# Reshaping a minibinder for a DUF86 protein, side chain by side chain

The surface this binder covers is mostly helical, with acidic and basic side chains mixed among uncharged ones. It belongs to a DUF86 domain-containing protein from an unclassified Persephonella. Every structure and binding verdict here comes from computation, not experiment.

Target sequence: MNTQTIQKRFNQYVDEEERDLQILKEDIKALKQFYPFEPDTIEKFLTDKEYLRILDQITYRFMKFQDTLARLIRYYLLLKGENVENMAVIDMINLAEKLGISINENLWFEMRALRNSLSHEYSNDYGQIAEALNRLIGFVEIFEKIIKEVKK

Starting binder, 89 residues: MSVQERLEYIYGLIDKGFPEFKGLKNDLQELIEEVKNEEANLRLIIAYLKFLKREMEELRDQGKGSEEDAKEVLKAIEEAIEELEEEEK

The predicted pose of the binder on its target:
Amino acid sequence: MNTQTIQKRFNQYVDEEERDLQILKEDIKALKQFYPFEPDTIEKFLTDKEYLRILDQITYRFMKFQDTLARLIRYYLLLKGENVENMAVIDMINLAEKLGISINENLWFEMRALRNSLSHEYSNDYGQIAEALNRLIGFVEIFEKIIKEVKK
Amino acid sequence: MSVQERLEYIYGLIDKGFPEFKGLKNDLQELIEEVKNEEANLRLIIAYLKFLKREMEELRDQGKGSEEDAKEVLKAIEEAIEELEEEEK
């Protein structure tokens, strides 16, 4: 794959991440008056059509961002001249961290745990859902920072 | 029906009944491309379909498009979710 093709795919993934992050931020803003989320708040969200729709999009956009992040990091490393052909995702995360990107193995596993907590039908464990959503909001700043760093 | 065939079928129904709602089609097309490239995550596809279901229910409730087209899209989405959740197990 030549450098021009690598640059094009990198730009596509940056654009996808920026779009997904913007939508995620707008949805979080729509719910922010209820922050910090508590179990009673989650029960309200799950019984109100408008809030449930927003919650479903937050879930999708967070999962999409994390999935696209792996590809974004891969193409970032390719632009830096790294050989990533046979690298596992964790090895790419660790290499990106060494290159100054604000991501690490612990953050990656935490994002996966949040994704798993939110990817099933919303359970009757409203406390677990509230905790996941409260932590998800904290990732918005991390995502913004990562996008700025890979674009330098 | 394959995951790709199910997503393409839903795309066609939305394109026929709800052609002005380009955002819905764009997200679905991105997922179809990921499936074609064998990059798709089954959990991500299910999460998208659940989001899409909510969007289609909102459009129906707002009176957008025909009720028959909305029922057809919703049925296809629900069948896809059910089948994909069985495959995930």

The starting design has no reliably modelled binding position. Each mutant is built on the incumbent, the best design so far, and compared with it. Replacements are always in the binder.

## Do D to P at position 27, E to D at 39 and E to P at 55 leave binding intact?

No, predicted binding suffers. Neither design docks convincingly, so contacts cannot say why. Both prolines land in helices, where they may disrupt backbone hydrogen bonding.

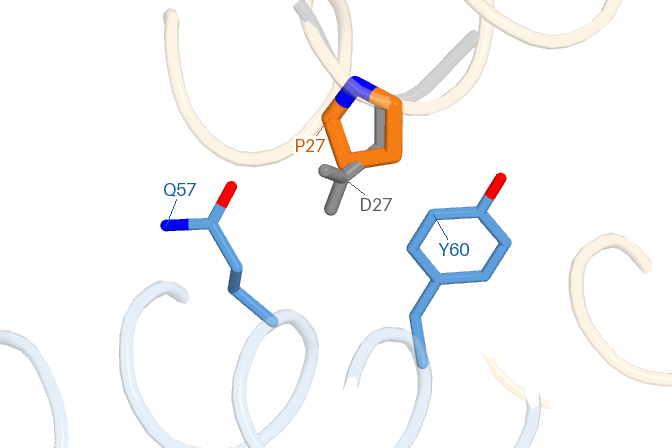
D to P at position 27 near target Q57 and Y60, old binder overlaid on the new pose, with the old side chain gray, the new orange and target residues blue. Throughout, dashed lines are the polar contacts of just the one model drawn; the text follows the consensus of the predictions, so the two can differ.

## In which direction does L to K at position 44 push binding?

Downward, in the prediction. Helix 3 trades a hydrophobic side chain for a charge, but neither placement is trustworthy enough to explain the loss.

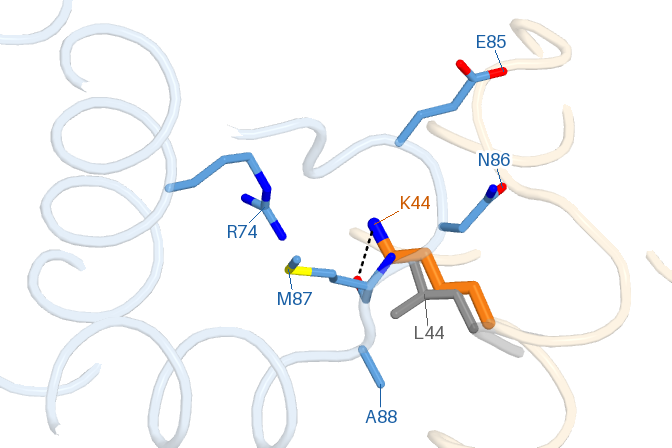
L to K at position 44 near target R74 and E85 through A88, old binder overlaid on the new pose.

## Are L to I at position 31, E to D at 34 and Y to F at 48 a gain or a loss?

Seemingly a gain in predicted binding, and a credible interface appears. The binder's F48 rests against target Y60, which I31 just grazes. Binder D34 forms a salt bridge with target R71, though it also lies near the acidic D67. No single replacement can claim the credit, and all three carry forward.

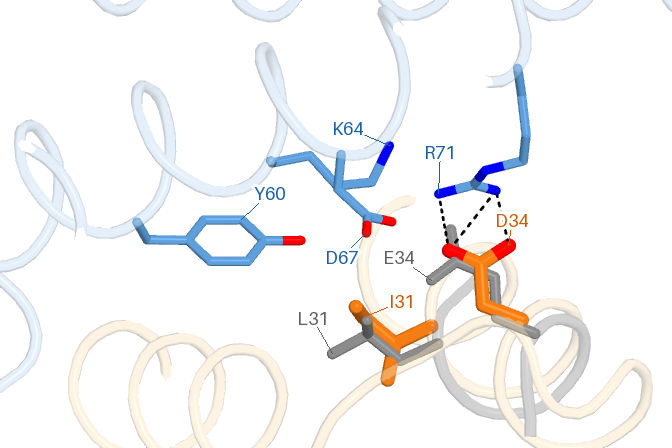
E to D at position 34 and L to I at 31, with target Y60, K64, D67 and R71.

## Are D to E at position 27 and A to P at 47 an improvement or a regression?

A large predicted regression, with no dependable docking left. In the incumbent, D27 pairs with target R61 and A47 nestles against target M63. The longer acid may fit poorly, or proline may distort helix 3.

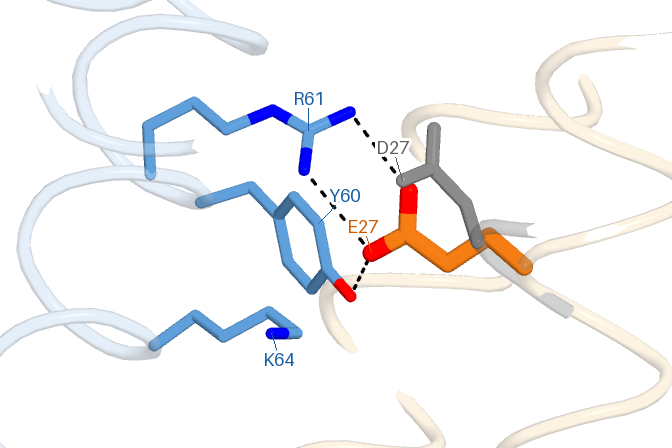
D to E at position 27, with target Y60, R61 and K64.

## Weaker or stronger: the binder with Q to L at position 4?

Weaker, as modelled. Neither side chain makes lasting contact with the target from this spot in helix 1, so the interface offers no explanation.

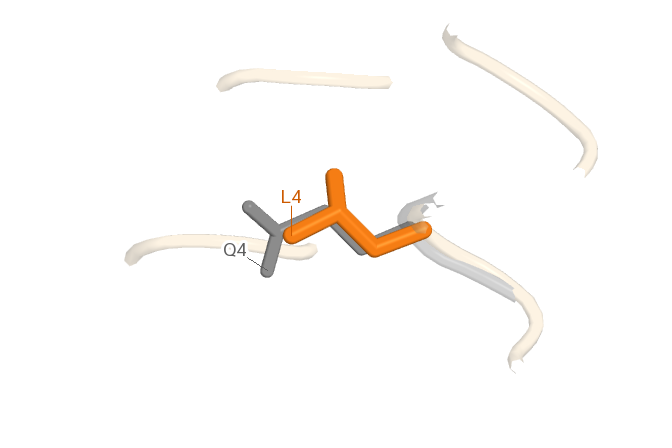
Q to L at position 4, with no target residue close enough to draw.

## Any binding benefit from N to R at position 26?

Yes, a predicted benefit, and this mutant becomes the incumbent. Asparagine had no steady partner, whereas arginine lies against target R19, and the backbone of binder G23 gains a hydrogen bond to that same residue. Arginines can stack despite their shared charge, which may be what helps here.

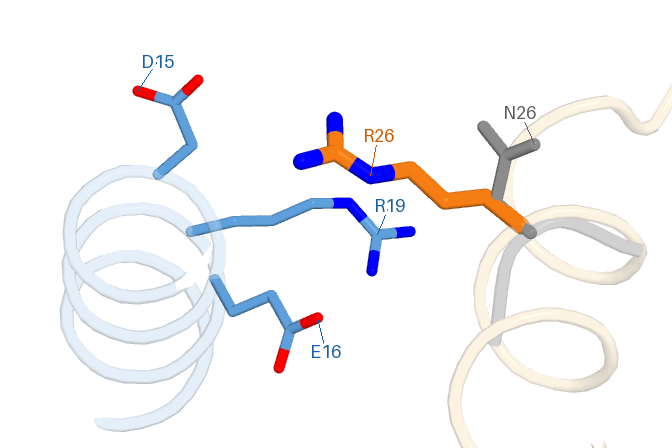
N to R at position 26, with target D15, E16 and R19.

## Does N to D at position 41 leave binding intact?

Yes, and predicted binding improves, so D41 stays. The loop's asparagine only brushed target D67 and R115. Aspartate is about the same size but forms a salt bridge with R115, a plausible source of the gain. Meanwhile, target R19 exchanges its bonds to binder G23 and D27 for a bridge to E30.

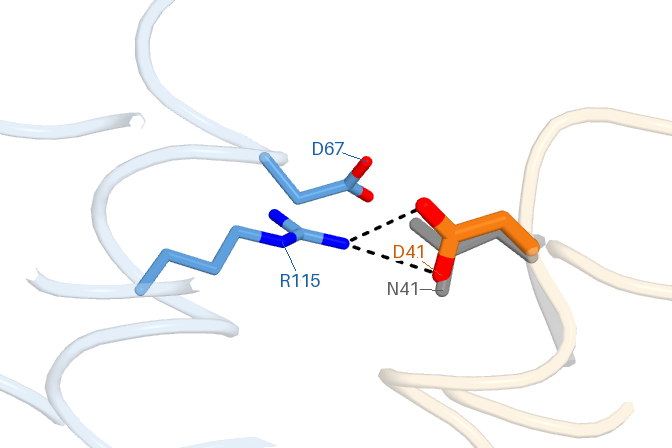
N to D at position 41, with target D67 and R115.

## Which way do A to N at position 70 and E to K at 72 push binding?

Upward, by prediction, and both are kept. These helix 4 positions have no steady target contact before or after, so any effect is presumably indirect. Target R19 returns from binder E30 to G23 and D27, and binder E33 gains a hydrogen bond to target Q12. Binder I31 leaves target Y60, and binder R60 moves away from the like-charged target K49.

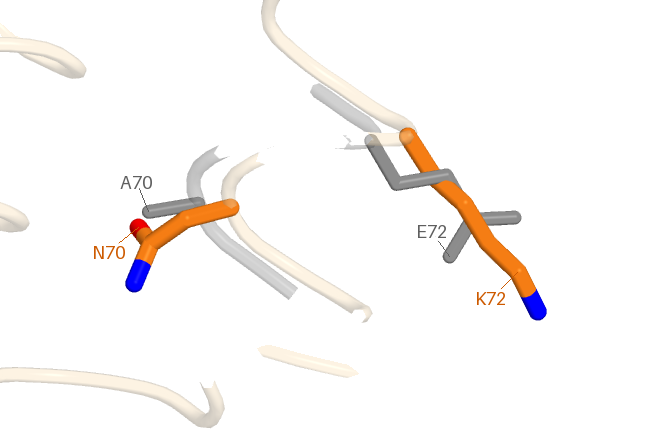
A to N at position 70 and E to K at 72, with no target residue close enough to draw.

## Would you call D to S at position 41, L to A at 44 and R to K at 54 a gain or a loss?

Seemingly a loss in modelled binding, and the binder docks differently. Previously, D41 bridged to target R115, L44 lay against Y60, M63, K64 and D67, and R54 spanned L52, R53 and D56, pairing with the last. Now S41 hydrogen-bonds to target D91, A44 touches I90, and K54 has no steady partner. Changing three anchors at once may release the original fit.

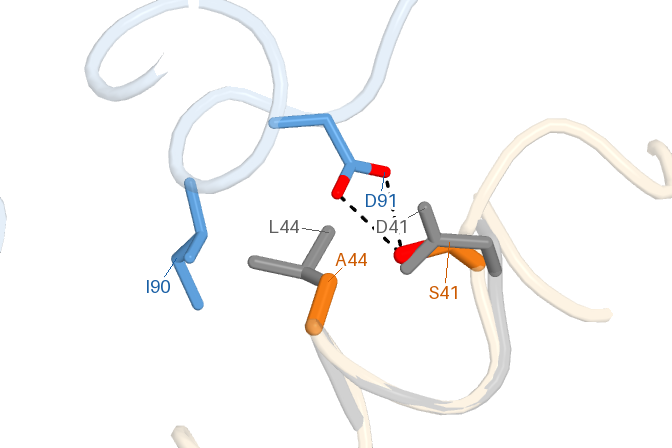
L to A at position 44 and D to S at 41 near target I90 and D91, old binder overlaid on the new pose.

## Improvement or regression: F to K at position 48, R to V at 54 and E to D at 55?

A severe predicted regression, leaving no credible placement. The ring against target Y60 is gone, valine cannot bridge to target D56, and the acid that paired with target R53 is shorter. Any of these could contribute.

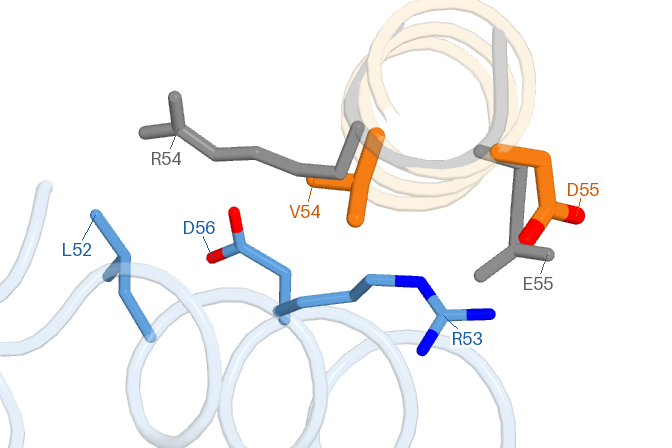
R to V at position 54 and E to D at 55 near target L52, R53 and D56, mutant overlaid on the incumbent's pose.

## Is the binder weaker or stronger with G to R at position 23 and R to A at 54?

Weaker, in the model. Binder R23 reaches the target's I23, but the glycine's backbone bond to target R19 disappears. A54 touches only target R53, giving up L52 and the D56 bridge. Salt bridges also shuffle: target R19 passes from binder D27 to E30, and target K64 from E30 to D34.

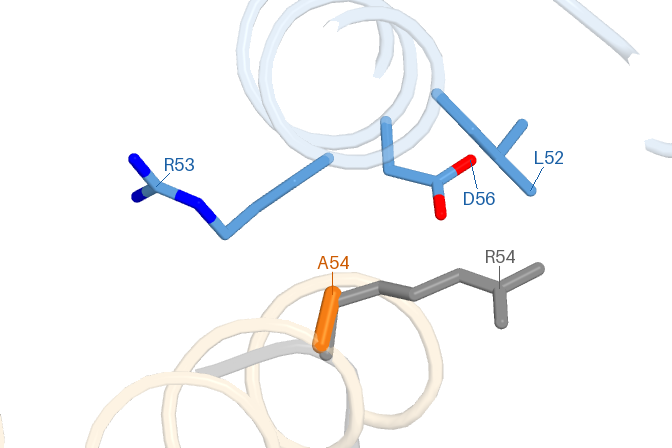
R to A at position 54, with target L52, R53 and D56.

## Any benefit from R to N at position 26, D to Q at 27 and F to Y at 51?

None. They are a major predicted liability, and docking becomes unreliable. The mutant gives up the arginine against target R19 and the charge that bridged R19 and R61. It also adds a hydroxyl to the ring that met target Q57 and Y60. The effects cannot be separated.

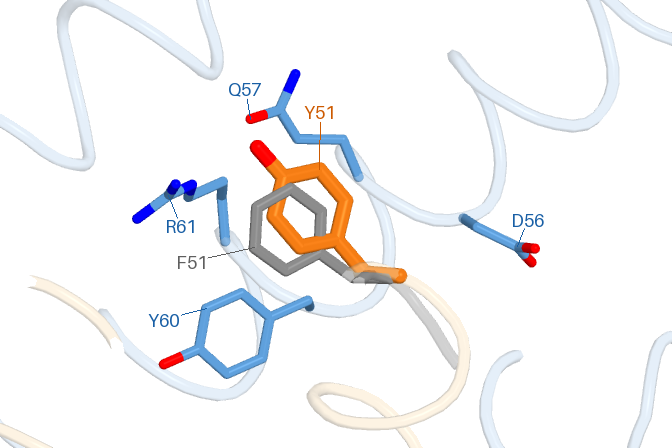
F to Y at position 51 near target D56, Q57, Y60 and R61, mutant overlaid on the incumbent's pose.

## Does binding survive A to I at position 47 and R to E at 54 intact?

No, predicted binding falls sharply, and no convincing complex remains. Isoleucine may crowd the spot where alanine met target M63, while glutamate would face the acidic target D56 that arginine attracted.

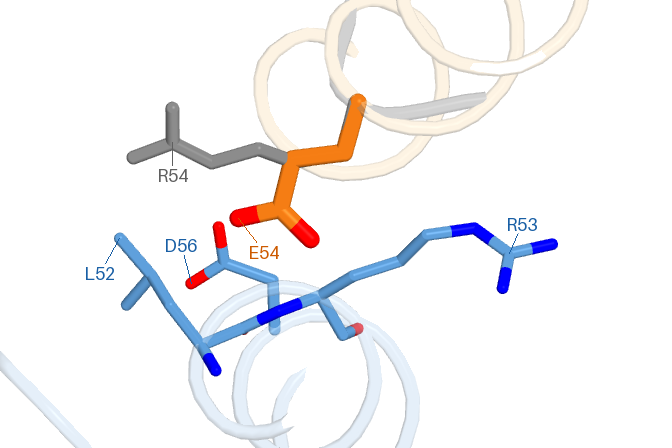
R to E at position 54 near target L52, R53 and D56, mutant overlaid on the incumbent's pose.

## In which direction do R to W at position 26 and E to Q at 30 move binding?

Downward, as computed. Tryptophan keeps contact with target R19 and adds E16. Glutamine still touches E16 and avoids glutamate's repulsion from target E16 and D20, but loses the bridge to target K64, which binder D34 picks up. That bridge, or the arginine, may be worth more than the relieved repulsion.

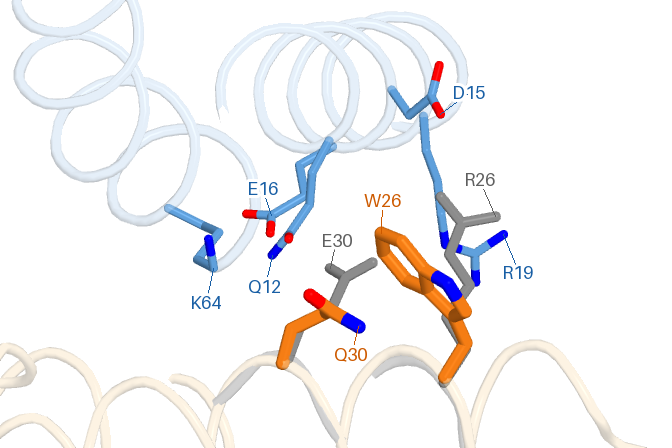
R to W at position 26 and E to Q at 30, with target Q12, D15, E16, R19 and K64.

## Gain or loss: D to P at position 41 and R to H at 54?

Apparently a loss in predicted binding. Proline drops the bridge to target R115 and merely skims D67. Histidine keeps arginine's contacts with target L52, R53 and D56, but offers D56 a hydrogen bond in place of a salt bridge. Losing both charge pairs probably matters.

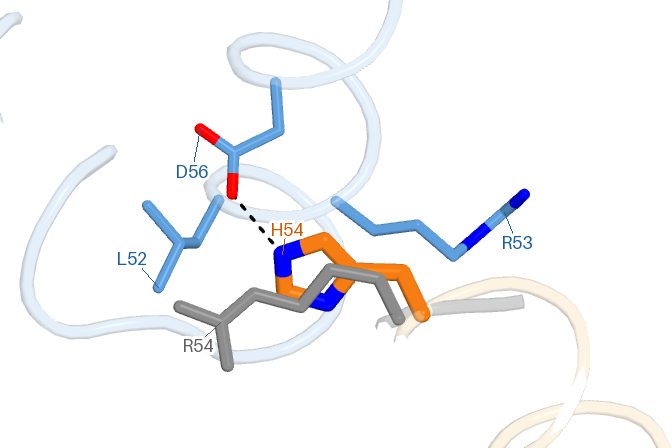
R to H at position 54, with target L52, R53 and D56.

## Are L to A at position 42 and Q to K at 62 an improvement or a regression?

A predicted improvement, and both join the incumbent. Neither helix 3 position holds a target contact before or after. Elsewhere, binder E30 settles against target K64, while binder D34 and L44 draw away from target D67. Separating the two aspartates may help, though the cause is uncertain.

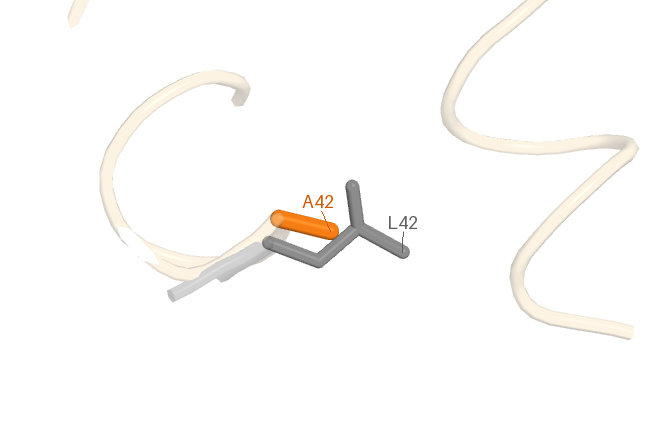
L to A at position 42, with no target residue close enough to draw.

## Weaker or stronger: the binder with E to Q at position 30 and L to K at 44?

Much weaker, by prediction. Q30 reduces the salt bridge with target K64 to a hydrogen bond, and binder E33 loses target Q12. K44 still touches target Y60 and K64 and gains a bridge to D67, but abandons M63 and approaches the positive R71. The new charge pair seems poor compensation for leucine's hydrophobic fit, though Q30 may share the blame.

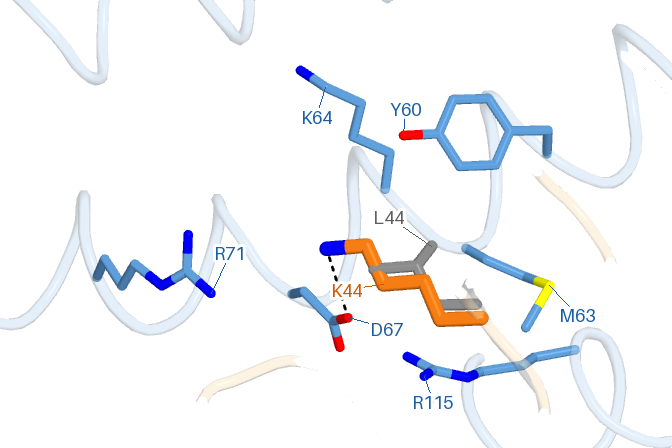
L to K at position 44, with target Y60, M63, K64, D67, R71 and R115.

## Is there a binding benefit from R to Y at position 26 and F to H at 48?

No, the pair is a heavy predicted liability, with no reliable docking. Tyrosine displaces the arginine beside target R19, and histidine, smaller and more polar than phenylalanine, may suit target Y60 poorly.

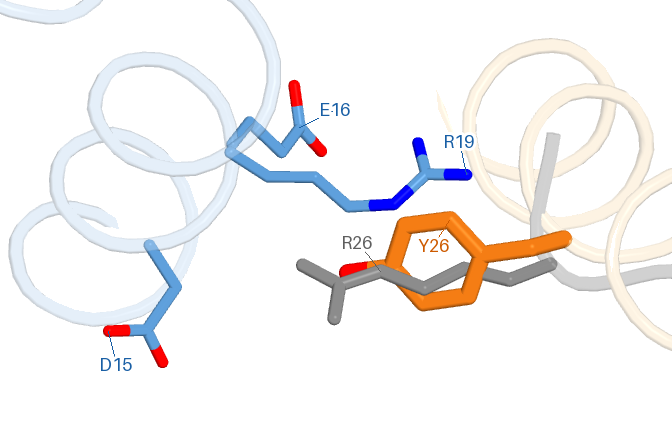
R to Y at position 26, with target D15, E16 and R19.

## What this target wants

The best design is the incumbent completed by L to A at position 42 and Q to K at 62. It is predicted to bind far better than the start, with a confidently modelled interface.

Final sequence: MSVQERLEYIYGLIDKGFPEFKGLKRDLQEIIEDVKNEEADARLIIAFLKFLKREMEELRDKGKGSEEDNKKVLKAIEEAIEELEEEEK

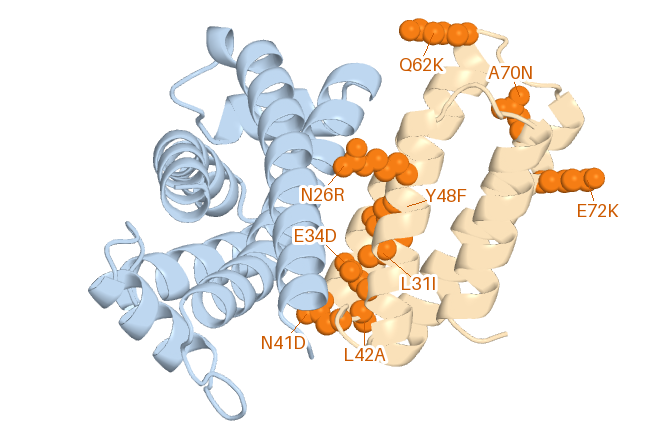
The final complex, with the target pale blue, the binder pale orange and side chains that differ from the start as orange spheres.

The predictions favor a hydrophobic center on binder helix 3: L44, a small A47, F48 and F51, all gathered on target Y60, with L44 and A47 also meeting M63.

Around it, they favor complementary charges. Binder D27 pairs with target R19 and R61, E30 with K64, D34 and E39 with R71, D41 with R115, E55 with R53, and D61 with K49. Binder arginines serve at 54, against target D56, and at 26, against target R19 despite the like charge.

The models argue against helical prolines, lysine at 44, polar replacements at 48, neutralizing the acids at 27, 30 or 41, and giving up either arginine. Most of those warnings come from combined replacements, so they are firmer as a pattern than one by one.